# A nanobody against a helical face of a putative pterin-4-alpha-carbinolamine dehydratase

The surface that the nanobody covered on its target, a putative pterin-4-alpha-carbinolamine dehydratase, was formed mainly by two helices. One, near the N-terminus, offered small nonpolar side chains and a glutamine before running into a loop. The other, near the C-terminus, mixed alanines with acidic residues and arginines. All structures and binding outcomes described here came from computation, and none was measured.

Target sequence: MSAALISKDDLEVGLAQLPAWQSSGEPGVAAGASITRKVDAPSFLAGIGWVRRIAEVAEDADHHPDIDIRWRSLTFTLSTHSAGGLTRNDLDLAARIDEIVAG

Starting nanobody sequence: QLQLQESGPGLVKPSETLSLTCTVSGGSSGPLIIYDSWIRQPPGKGLEWIGHIFSSGSTQYNPSLKNRVTISVDTSKNQFSLKLSSVTAADTAVYYCARVILYSPDGVSRGQGTLVTVSS

Backbone model:
């Protein structure tokens, strides 16, 4: 998948479909931005199980989130450092994370 | 090239059910669909997420719509649909369907949108 910054139109539509994720940037601006989701697992072990499955997807995509684990509260942050902001890789992985945590 | 097209009545009476269908055509053979979703844009406002259905069959809906939403899929027709019950004037908006798929050049695709007006 491309390492290019996502276009304004694609970012707006993509983020509208990722309501659990918050962008650090201005609306429609991929440059310098990241997206973050915080979610509580039903237990610590369930959260670790989610992290393991997310790690497998990330390795397959060769694109990885920052993961912060505080007991059963998980925070995922995505950005493409080599592109200096948000790319399609970030949105694709966010959608896979959403699928995994939804069950 | 993936194409999505919304269809359904453009005028709905208050208290009735808004019903829209999204027909999907084209696209790469064997795409990994992550979810199908509905979003809307009320006049003069930003995009608002209505809900989505994952390829697993699980659904998630905007809690502000208070269980008025049902999203369903008809795989035999390559369609998915929206039903929004008990509509009011606040539900007047341009409604878009969208699909998120993995590794496609069109990775996030949406329809052109269809205006639905709630009016007596």
């Amino acid at each position: 998948m491309s390492a290019a910054l996502i276009s304004k139109d694609d970012l707006e539509v993509g983020l509208a479909q990722l309501p659990a994720w918050q962008s650090s940037g201005e609306p429609g601006v991929a440059a310098g931005a990241s997206i973050t989701r915080k979610v509580d697992a039903p237990s610590f072990l369930a959260g670790i199980g989610w992290v393991r499955r997310i790690a497998e997807v990330a390795e397959d995509a060769d694109h990885h989130p920052d993961i912060d684990i505080r007991w059963r509260s998980l925070t995922f942050t995505l950005s493409t450092h080599s592109a200096g902001g948000l790319t399609r890789n970030d949105l694709d992985l966010a959608a896979r994370i959403d699928e995994i945590v939804a069950g | 090239q993936l194409q999505l097209q919304e269809s359904g009545p453009g005028l709905v009476k208050p208290s009735e059910t808004l019903s829209l269908t999204c027909t999907v055509s084209g696209g790469s053979s064997g795409p990994l669909i992550i979810y199908d979703s509905w979003i809307r844009q009320p006049p003069g406002k930003g995009l608002e997420w209505i809900g989505h259905i994952f390829s697993s069959g699980s659904t998630q809906y905007n809690p502000s719509l208070k269980n008025r939403v049902t999203i369903s899929v008809d795989t035999s027709k390559n369609q998915f649909s929206l039903k929004l019950s008990s509509v009011t004037a606040a539900d007047t908006a341009v409604y878009y369907c969208a699909r998120v798929i993995l590794y496609s050049p069109d990775g996030v695709s949406r329809g052109q949108g269809t205006l639905v007006t709630v009016s007596s």

Residues were numbered sequentially along each chain, with no antibody numbering scheme. Each trial made one mutation in the parent, meaning the best binder up to that point. CDR1, CDR2 and CDR3 are the nanobody's recognition loops, which its framework supports.

## Trial 1: Glutamate in place of Asp106

Glutamate in place of Asp106, in CDR3, lowered predicted affinity. The aspartate had only grazed target Arg88, and the variant could not be placed on the target with confidence. Glutamate keeps the negative charge and adds a methylene group, so charge alone apparently did not meet the needs of this position.

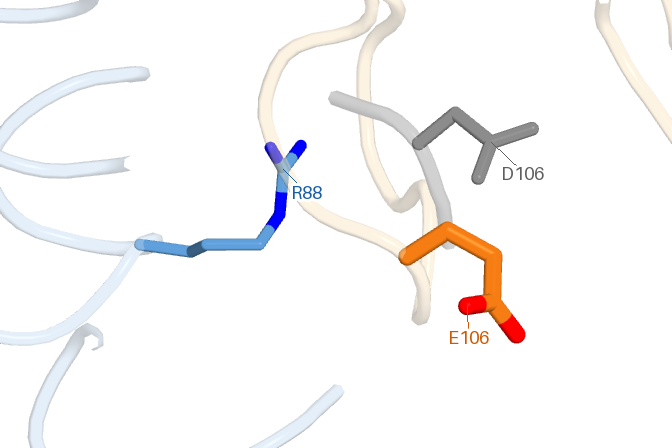
Glutamate (orange) in place of binder Asp106 (gray), with target Arg88 (blue). Here and below, any dashes link polar atoms that lie close in one sampled model; a bond that most other predictions lack is treated as absent in the text.

## Trial 2: Lysine in place of Asp106

Lysine in place of Asp106 came out behind in the prediction. No reliable binding pose emerged to compare with the aspartate's faint contact with target Arg88. A positive charge might repel that arginine, but since glutamate also lost ground, a preference for the short aspartate fitted both results better.

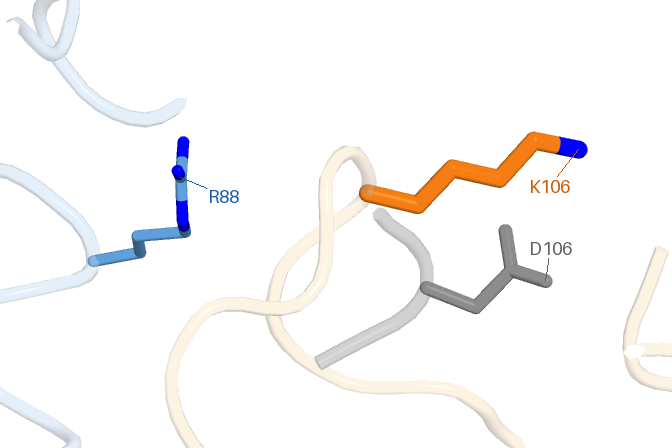
Lysine in place of binder Asp106, shown with target Arg88.

## Trial 3: Lysine in place of Arg99

With lysine in place of Arg99, early in CDR3, the nanobody was predicted to bind worse. The arginine had made little contact with target Gln17, and the variant's position was uncertain. Lysine retains the charge but offers fewer hydrogen bonds, which may have mattered within the nanobody itself.

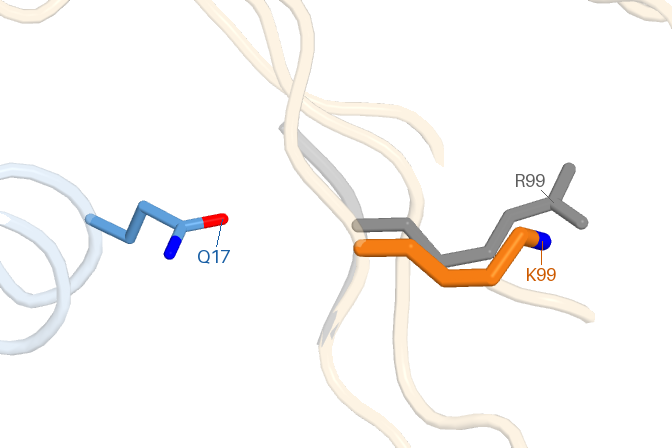
Lysine in place of binder Arg99, shown with target Gln17.

## Trial 4: Arginine in place of Tyr103

Arginine in place of Tyr103, in CDR3, was predicted to be damaging. The tyrosine had brushed target Asp92. An arginine could in principle pair with that carboxylate, although target Arg88 lay nearby too, and the modelled complex was too doubtful to show either attraction or repulsion.

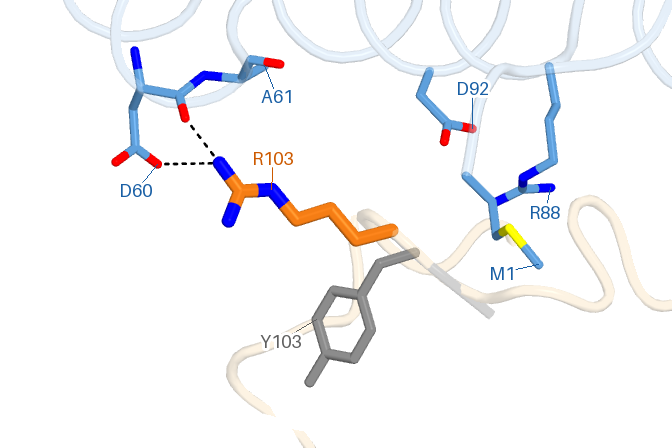
Arginine in place of binder Tyr103, with target Met1, Asp60, Ala61, Arg88 and Asp92.

## Trial 5: Glutamate in place of Ile101

Predicted affinity was lower with glutamate in place of Ile101. This CDR3 isoleucine had been in marginal contact with target Asp92, and the variant had no dependable pose. Exchanging a branched hydrocarbon for a charged group may have unsettled the loop.

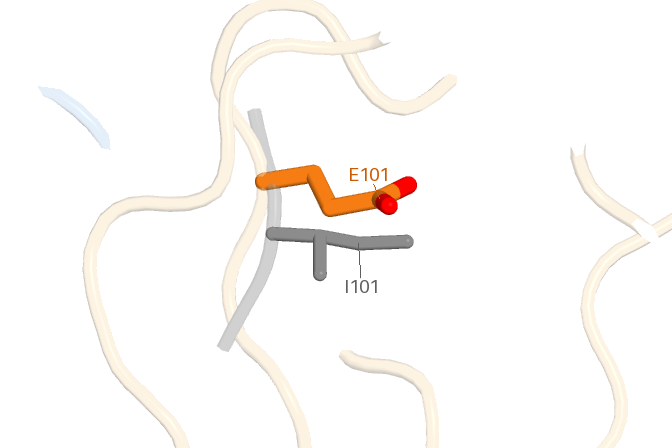
Glutamate in place of binder Ile101, with no target residue near enough to be drawn.

## Trial 6: Leucine in place of Ile101

Leucine in place of Ile101 fell behind the parent in the prediction. What became of the light contact with target Asp92 could not be determined. Leucine matches isoleucine in size and is similarly hydrophobic, so both trials here suggested that isoleucine's shape, branched next to the backbone, helped to organize CDR3.

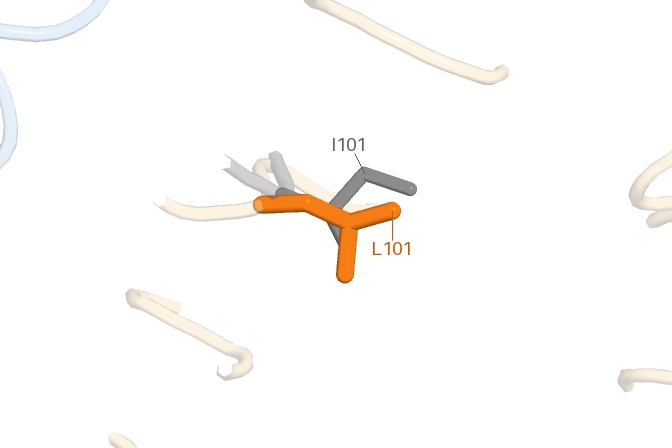
Leucine in place of binder Ile101, with no target residue within drawing range.

## Trial 7: Serine in place of Ala98

The variant with serine in place of Ala98 was predicted to bind worse. The alanine, at the base of CDR3, had just reached target Gln17, while the serine variant gave no trustworthy complex. A hydroxyl can be costly where it finds no partner, but the contacts did not establish a cause.

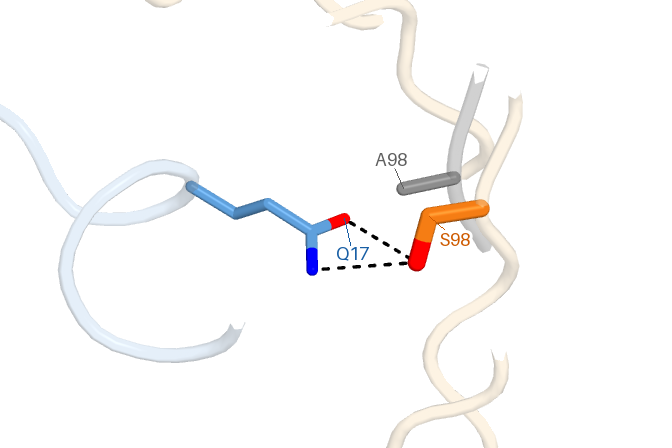
Serine in place of binder Ala98, shown with target Gln17.

## Trial 8: Isoleucine in place of Tyr103

Isoleucine in place of Tyr103 reduced predicted affinity. The tyrosine's slight contact with target Asp92 gave way to an uncertain arrangement of the two proteins. A hydrophobic side chain alone did not seem able to stand in for tyrosine.

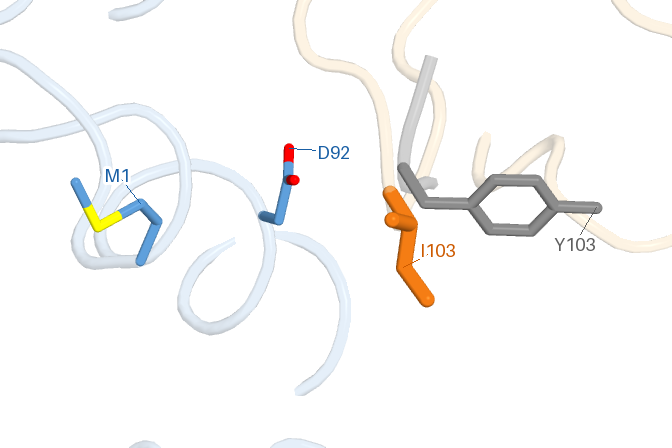
Isoleucine in place of binder Tyr103, with target Met1 and Asp92.

## Trial 9: Phenylalanine in place of Tyr103

Phenylalanine in place of Tyr103 was predicted to be damaging. It kept the ring of a residue that had lightly touched target Asp92, removing only the hydroxyl, yet the binder could no longer be positioned reliably. Together with arginine and isoleucine, this suggested that the site favored a ring and a hydroxyl in combination.

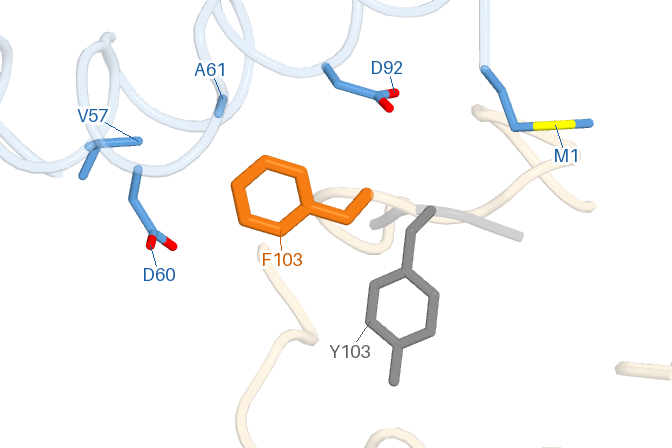
Phenylalanine in place of binder Tyr103, with target Met1, Val57, Asp60, Ala61 and Asp92.

## Trial 10: Aspartate in place of Ser37

Aspartate in place of Ser37, in CDR1, gave far lower predicted affinity. The serine had rested against target Gln17 and formed a hydrogen bond with it, whereas no credible pose was found for the variant. A larger side chain, with a charge that is costly to remove from water, probably fitted this close contact poorly. The starting design remained the parent.

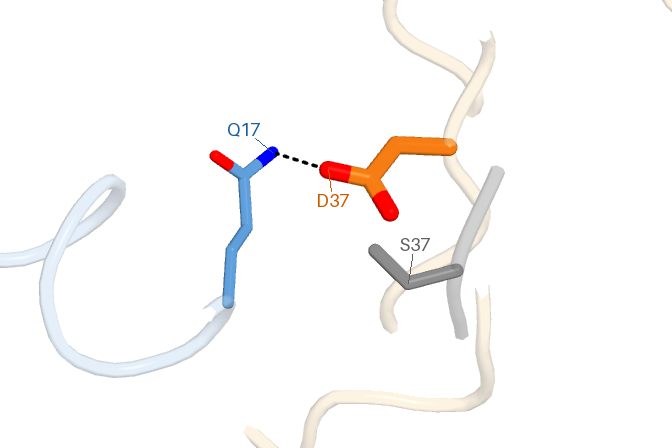
Aspartate in place of binder Ser37, shown with target Gln17.

## Trial 11: Leucine in place of Tyr35

Leucine in place of Tyr35, in CDR1, came out far ahead in the prediction and was carried forward. The tyrosine had hydrogen-bonded to the backbone of target Gln17 and pressed against target Gln17, Leu18 and Ala95. Leucine only skimmed Gln17 and Ala95.

The gains lay elsewhere. Binder Ile33 met target Arg96, binder Phe54 met target Ala95, and binder Ser56 formed a hydrogen bond with target Glu99. In exchange, binder Ile34 left target Ala95 and binder Phe54 left target Asp98. The bulky tyrosine may have kept CDR1 and CDR2 from settling on the C-terminal helix, which would explain why a residue with fewer contacts of its own did better.

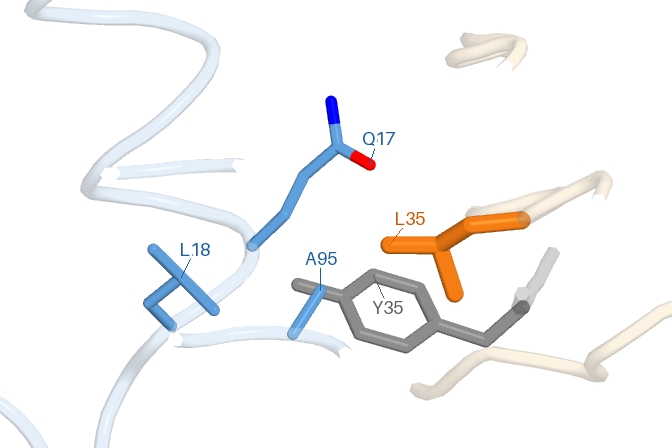
Leucine in place of binder Tyr35, with target Gln17, Leu18 and Ala95.

## Trial 12: Isoleucine in place of Ser58

Isoleucine in place of Ser58, in CDR2, was predicted to be advantageous, and it joined Leu35 in the parent. The serine had scarcely reached target Glu99, while isoleucine lay against target Gly103 at the end of the chain. Glycine leaves its backbone accessible, so a larger nonpolar side chain could plausibly cover it.

Binder His52 also gained a hydrogen bond to the backbone of target Gln17. Binder Ala98 and Leu102 gained contacts with target Gln17 and Ala95 respectively, while binder Tyr103 lost one with target Ala61. The benefit may therefore have been spread across the interface.

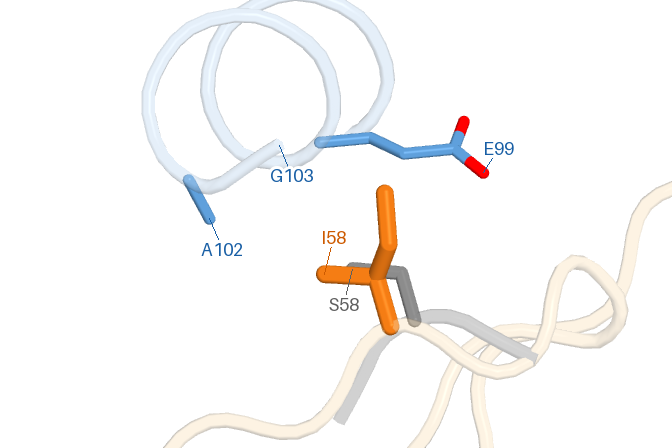
Isoleucine in place of binder Ser58, with target Glu99, Ala102 and Gly103.

## Trial 13: Glutamate in place of Gly107

With glutamate in place of Gly107, in CDR3, the design was predicted to bind far worse. The glycine had made only glancing contact with target Arg88, and glutamate brought a negative charge close to target Asp10. Binder Val108 lost its contacts with target Asp10 and Val13, and binder His52 lost its hydrogen bond to target Gln17. Repulsion between the carboxylates, perhaps with the loss of glycine's flexibility, probably displaced this part of the loop.

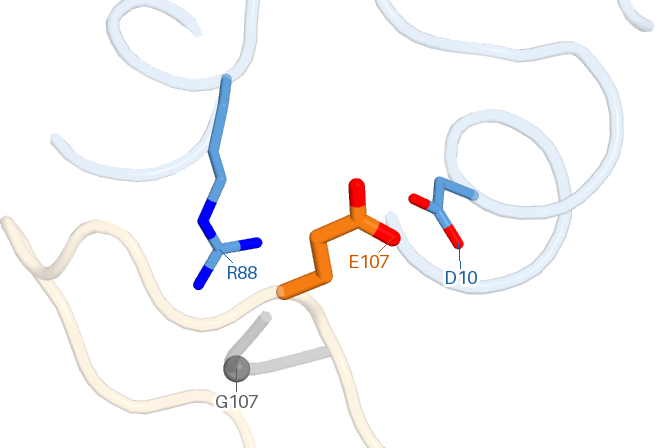
Glutamate in place of binder Gly107, with target Asp10 and Arg88.

## Trial 14: Leucine in place of Val100

Predicted affinity was higher with leucine in place of Val100, and this CDR3 variant became the parent. Valine had lightly touched target Gln17, Arg88 and Asp92. Leucine did the same and also just reached target Ala95, while binder Trp49, in the framework, gained contact with target Gln17. The longer side chain may have filled the space between the helices more fully, though its own contacts stayed light.

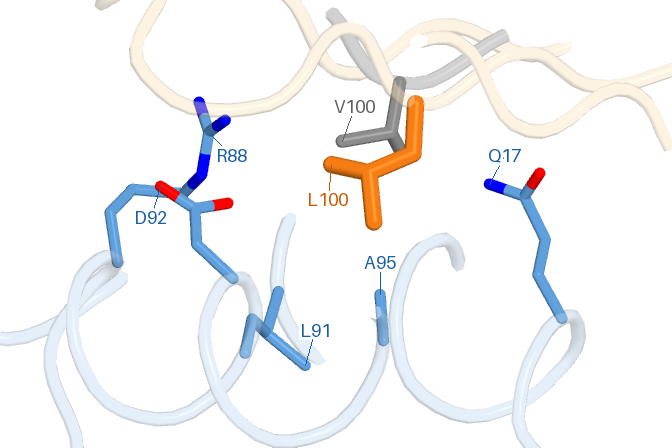
Leucine in place of binder Val100, with target Gln17, Arg88, Leu91, Asp92 and Ala95.

## Trial 15: Arginine in place of Ser104

Arginine in place of Ser104, in CDR3, was predicted to be tolerated, coming out about level with the parent, which kept its serine. Both residues hydrogen-bonded to target Arg88 through their own backbone. Such a bond needs no particular side chain, which probably explained why so large a chemical change mattered so little.

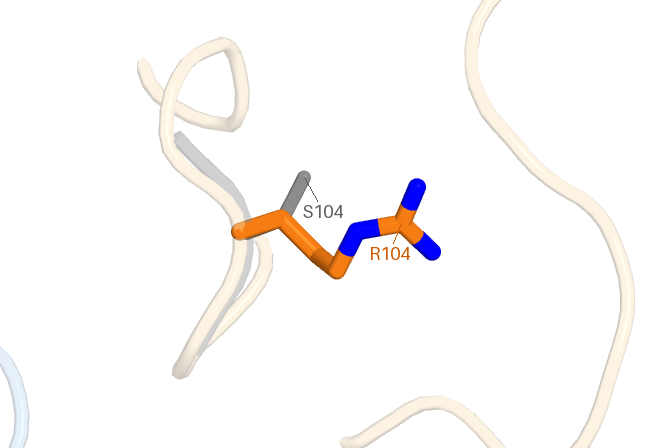
Arginine in place of binder Ser104, with no target residue close enough to appear.

## Trial 16: Lysine in place of Leu35

Lysine in place of Leu35 came out far behind in the prediction. In the parent, leucine had only grazed target Gln17 and Leu18. Lysine leaned on Gln17 and hydrogen-bonded to its backbone, much as tyrosine had. Binder His52 lost its bond to that backbone, binder Trp49 parted from target Gln17, and binder Ile58 parted from target Ala102, although binder Tyr103 regained target Ala61.

Both residues that engaged target Gln17 closely from this position thus fared much worse than leucine. A long side chain with a polar tip may have competed with a better arrangement of its neighbors.

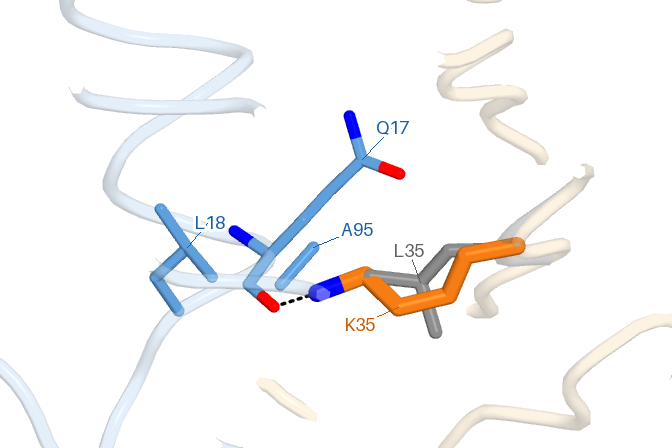
Lysine in place of binder Leu35, with target Gln17, Leu18 and Ala95.

## Trial 17: Arginine in place of Leu102

Arginine in place of Leu102, in CDR3, was predicted to be severely damaging. Leucine had nestled against target Asp92, Ala95 and Arg96. Arginine kept only the contact with Arg96, setting two positive charges close together. Binder Ile34 picked up contacts with all three target residues, but binder Ile33, Phe54 and Gln60 lost theirs with target Arg96, Ala95 and Ala102 respectively. Despite its charged residues, this patch seemed to suit a nonpolar group lying against the alanine and the carbon portions of the adjacent side chains.

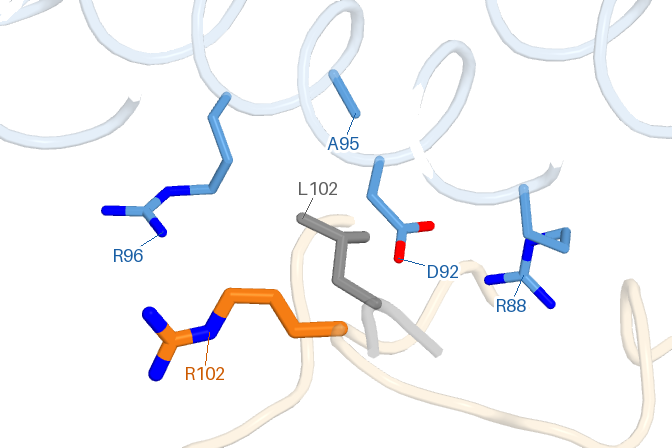
Arginine in place of binder Leu102, with target Arg88, Asp92, Ala95 and Arg96.

## Trial 18: Asparagine in place of Ser37

Asparagine in place of Ser37 lowered predicted affinity. Like serine, it touched target Gln17 and hydrogen-bonded to it, and the backbones of binder Arg99 and Leu100 gained bonds to the same glutamine. However, binder Trp49 lost contact with target Gln17, as did binder Phe54 with target Ala95. The extra hydrogen bonds apparently did not repay the disturbed packing. Taken with the aspartate result, this suggested that the position needed a small side chain.

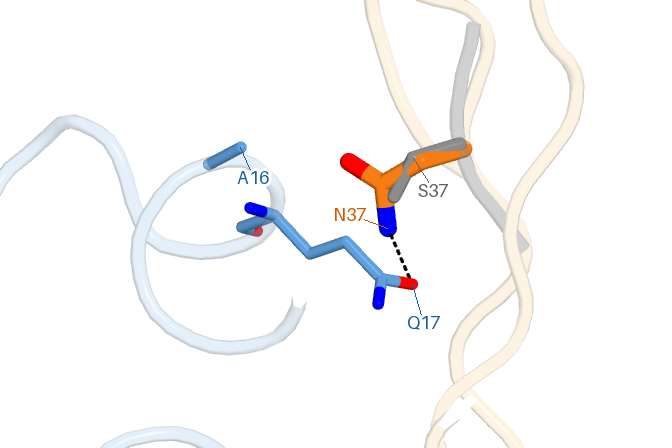
Asparagine in place of binder Ser37, with target Ala16 and Gln17.

## The final design

The best design overall carried leucine in place of Tyr35, isoleucine in place of Ser58 and leucine in place of Val100. It was predicted to bind far better than the starting design, and its interface was modelled with confidence.

Final nanobody sequence: QLQLQESGPGLVKPSETLSLTCTVSGGSSGPLIILDSWIRQPPGKGLEWIGHIFSSGITQYNPSLKNRVTISVDTSKNQFSLKLSSVTAADTAVYYCARLILYSPDGVSRGQGTLVTVSS

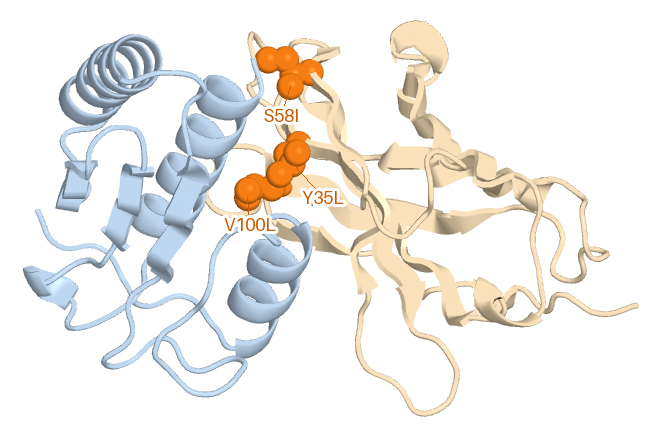
The whole final complex, with the target in pale blue, the binder in pale orange and the side chains that differ from the start as orange spheres.

## What the predictions favored against this target

On the N-terminal helix, the predictions favored a close fit around target Gln17. Binder Ser37 and His52 supplied hydrogen bonds there, and binder Trp49 and Ala98 supplied packing. Small side chains did best at binder positions 37 and 98, and lightly contacting leucines at 35 and 100. Nearby, binder Ile39 covered target Ala16, while binder Val108 and Arg110 covered target Val13.

Along the C-terminal helix and its end, they favored nonpolar side chains despite the target's many charges. Binder Leu102 lay over target Asp92, Ala95 and Arg96, and binder Ile58 against target Ala102 and Gly103. Binder Ile33, Phe54, Ser56 and Gln60 also contacted this stretch, though none was varied. In CDR3, Ile101, Tyr103, Arg99 and Asp106 each came out ahead of every replacement tried. In the final model, binder Tyr103 hydrogen-bonded to target Asp92 and Arg96, and the backbones of binder Ile101 and Ser104 held target Arg88, with either serine or arginine acceptable at 104.

The predictions disfavored like charges near target Asp10 or Arg96, as introduced at binder positions 107 and 102. They also disfavored crowding target Gln17 with longer polar side chains at binder positions 35 and 37, even when those side chains made hydrogen bonds of their own.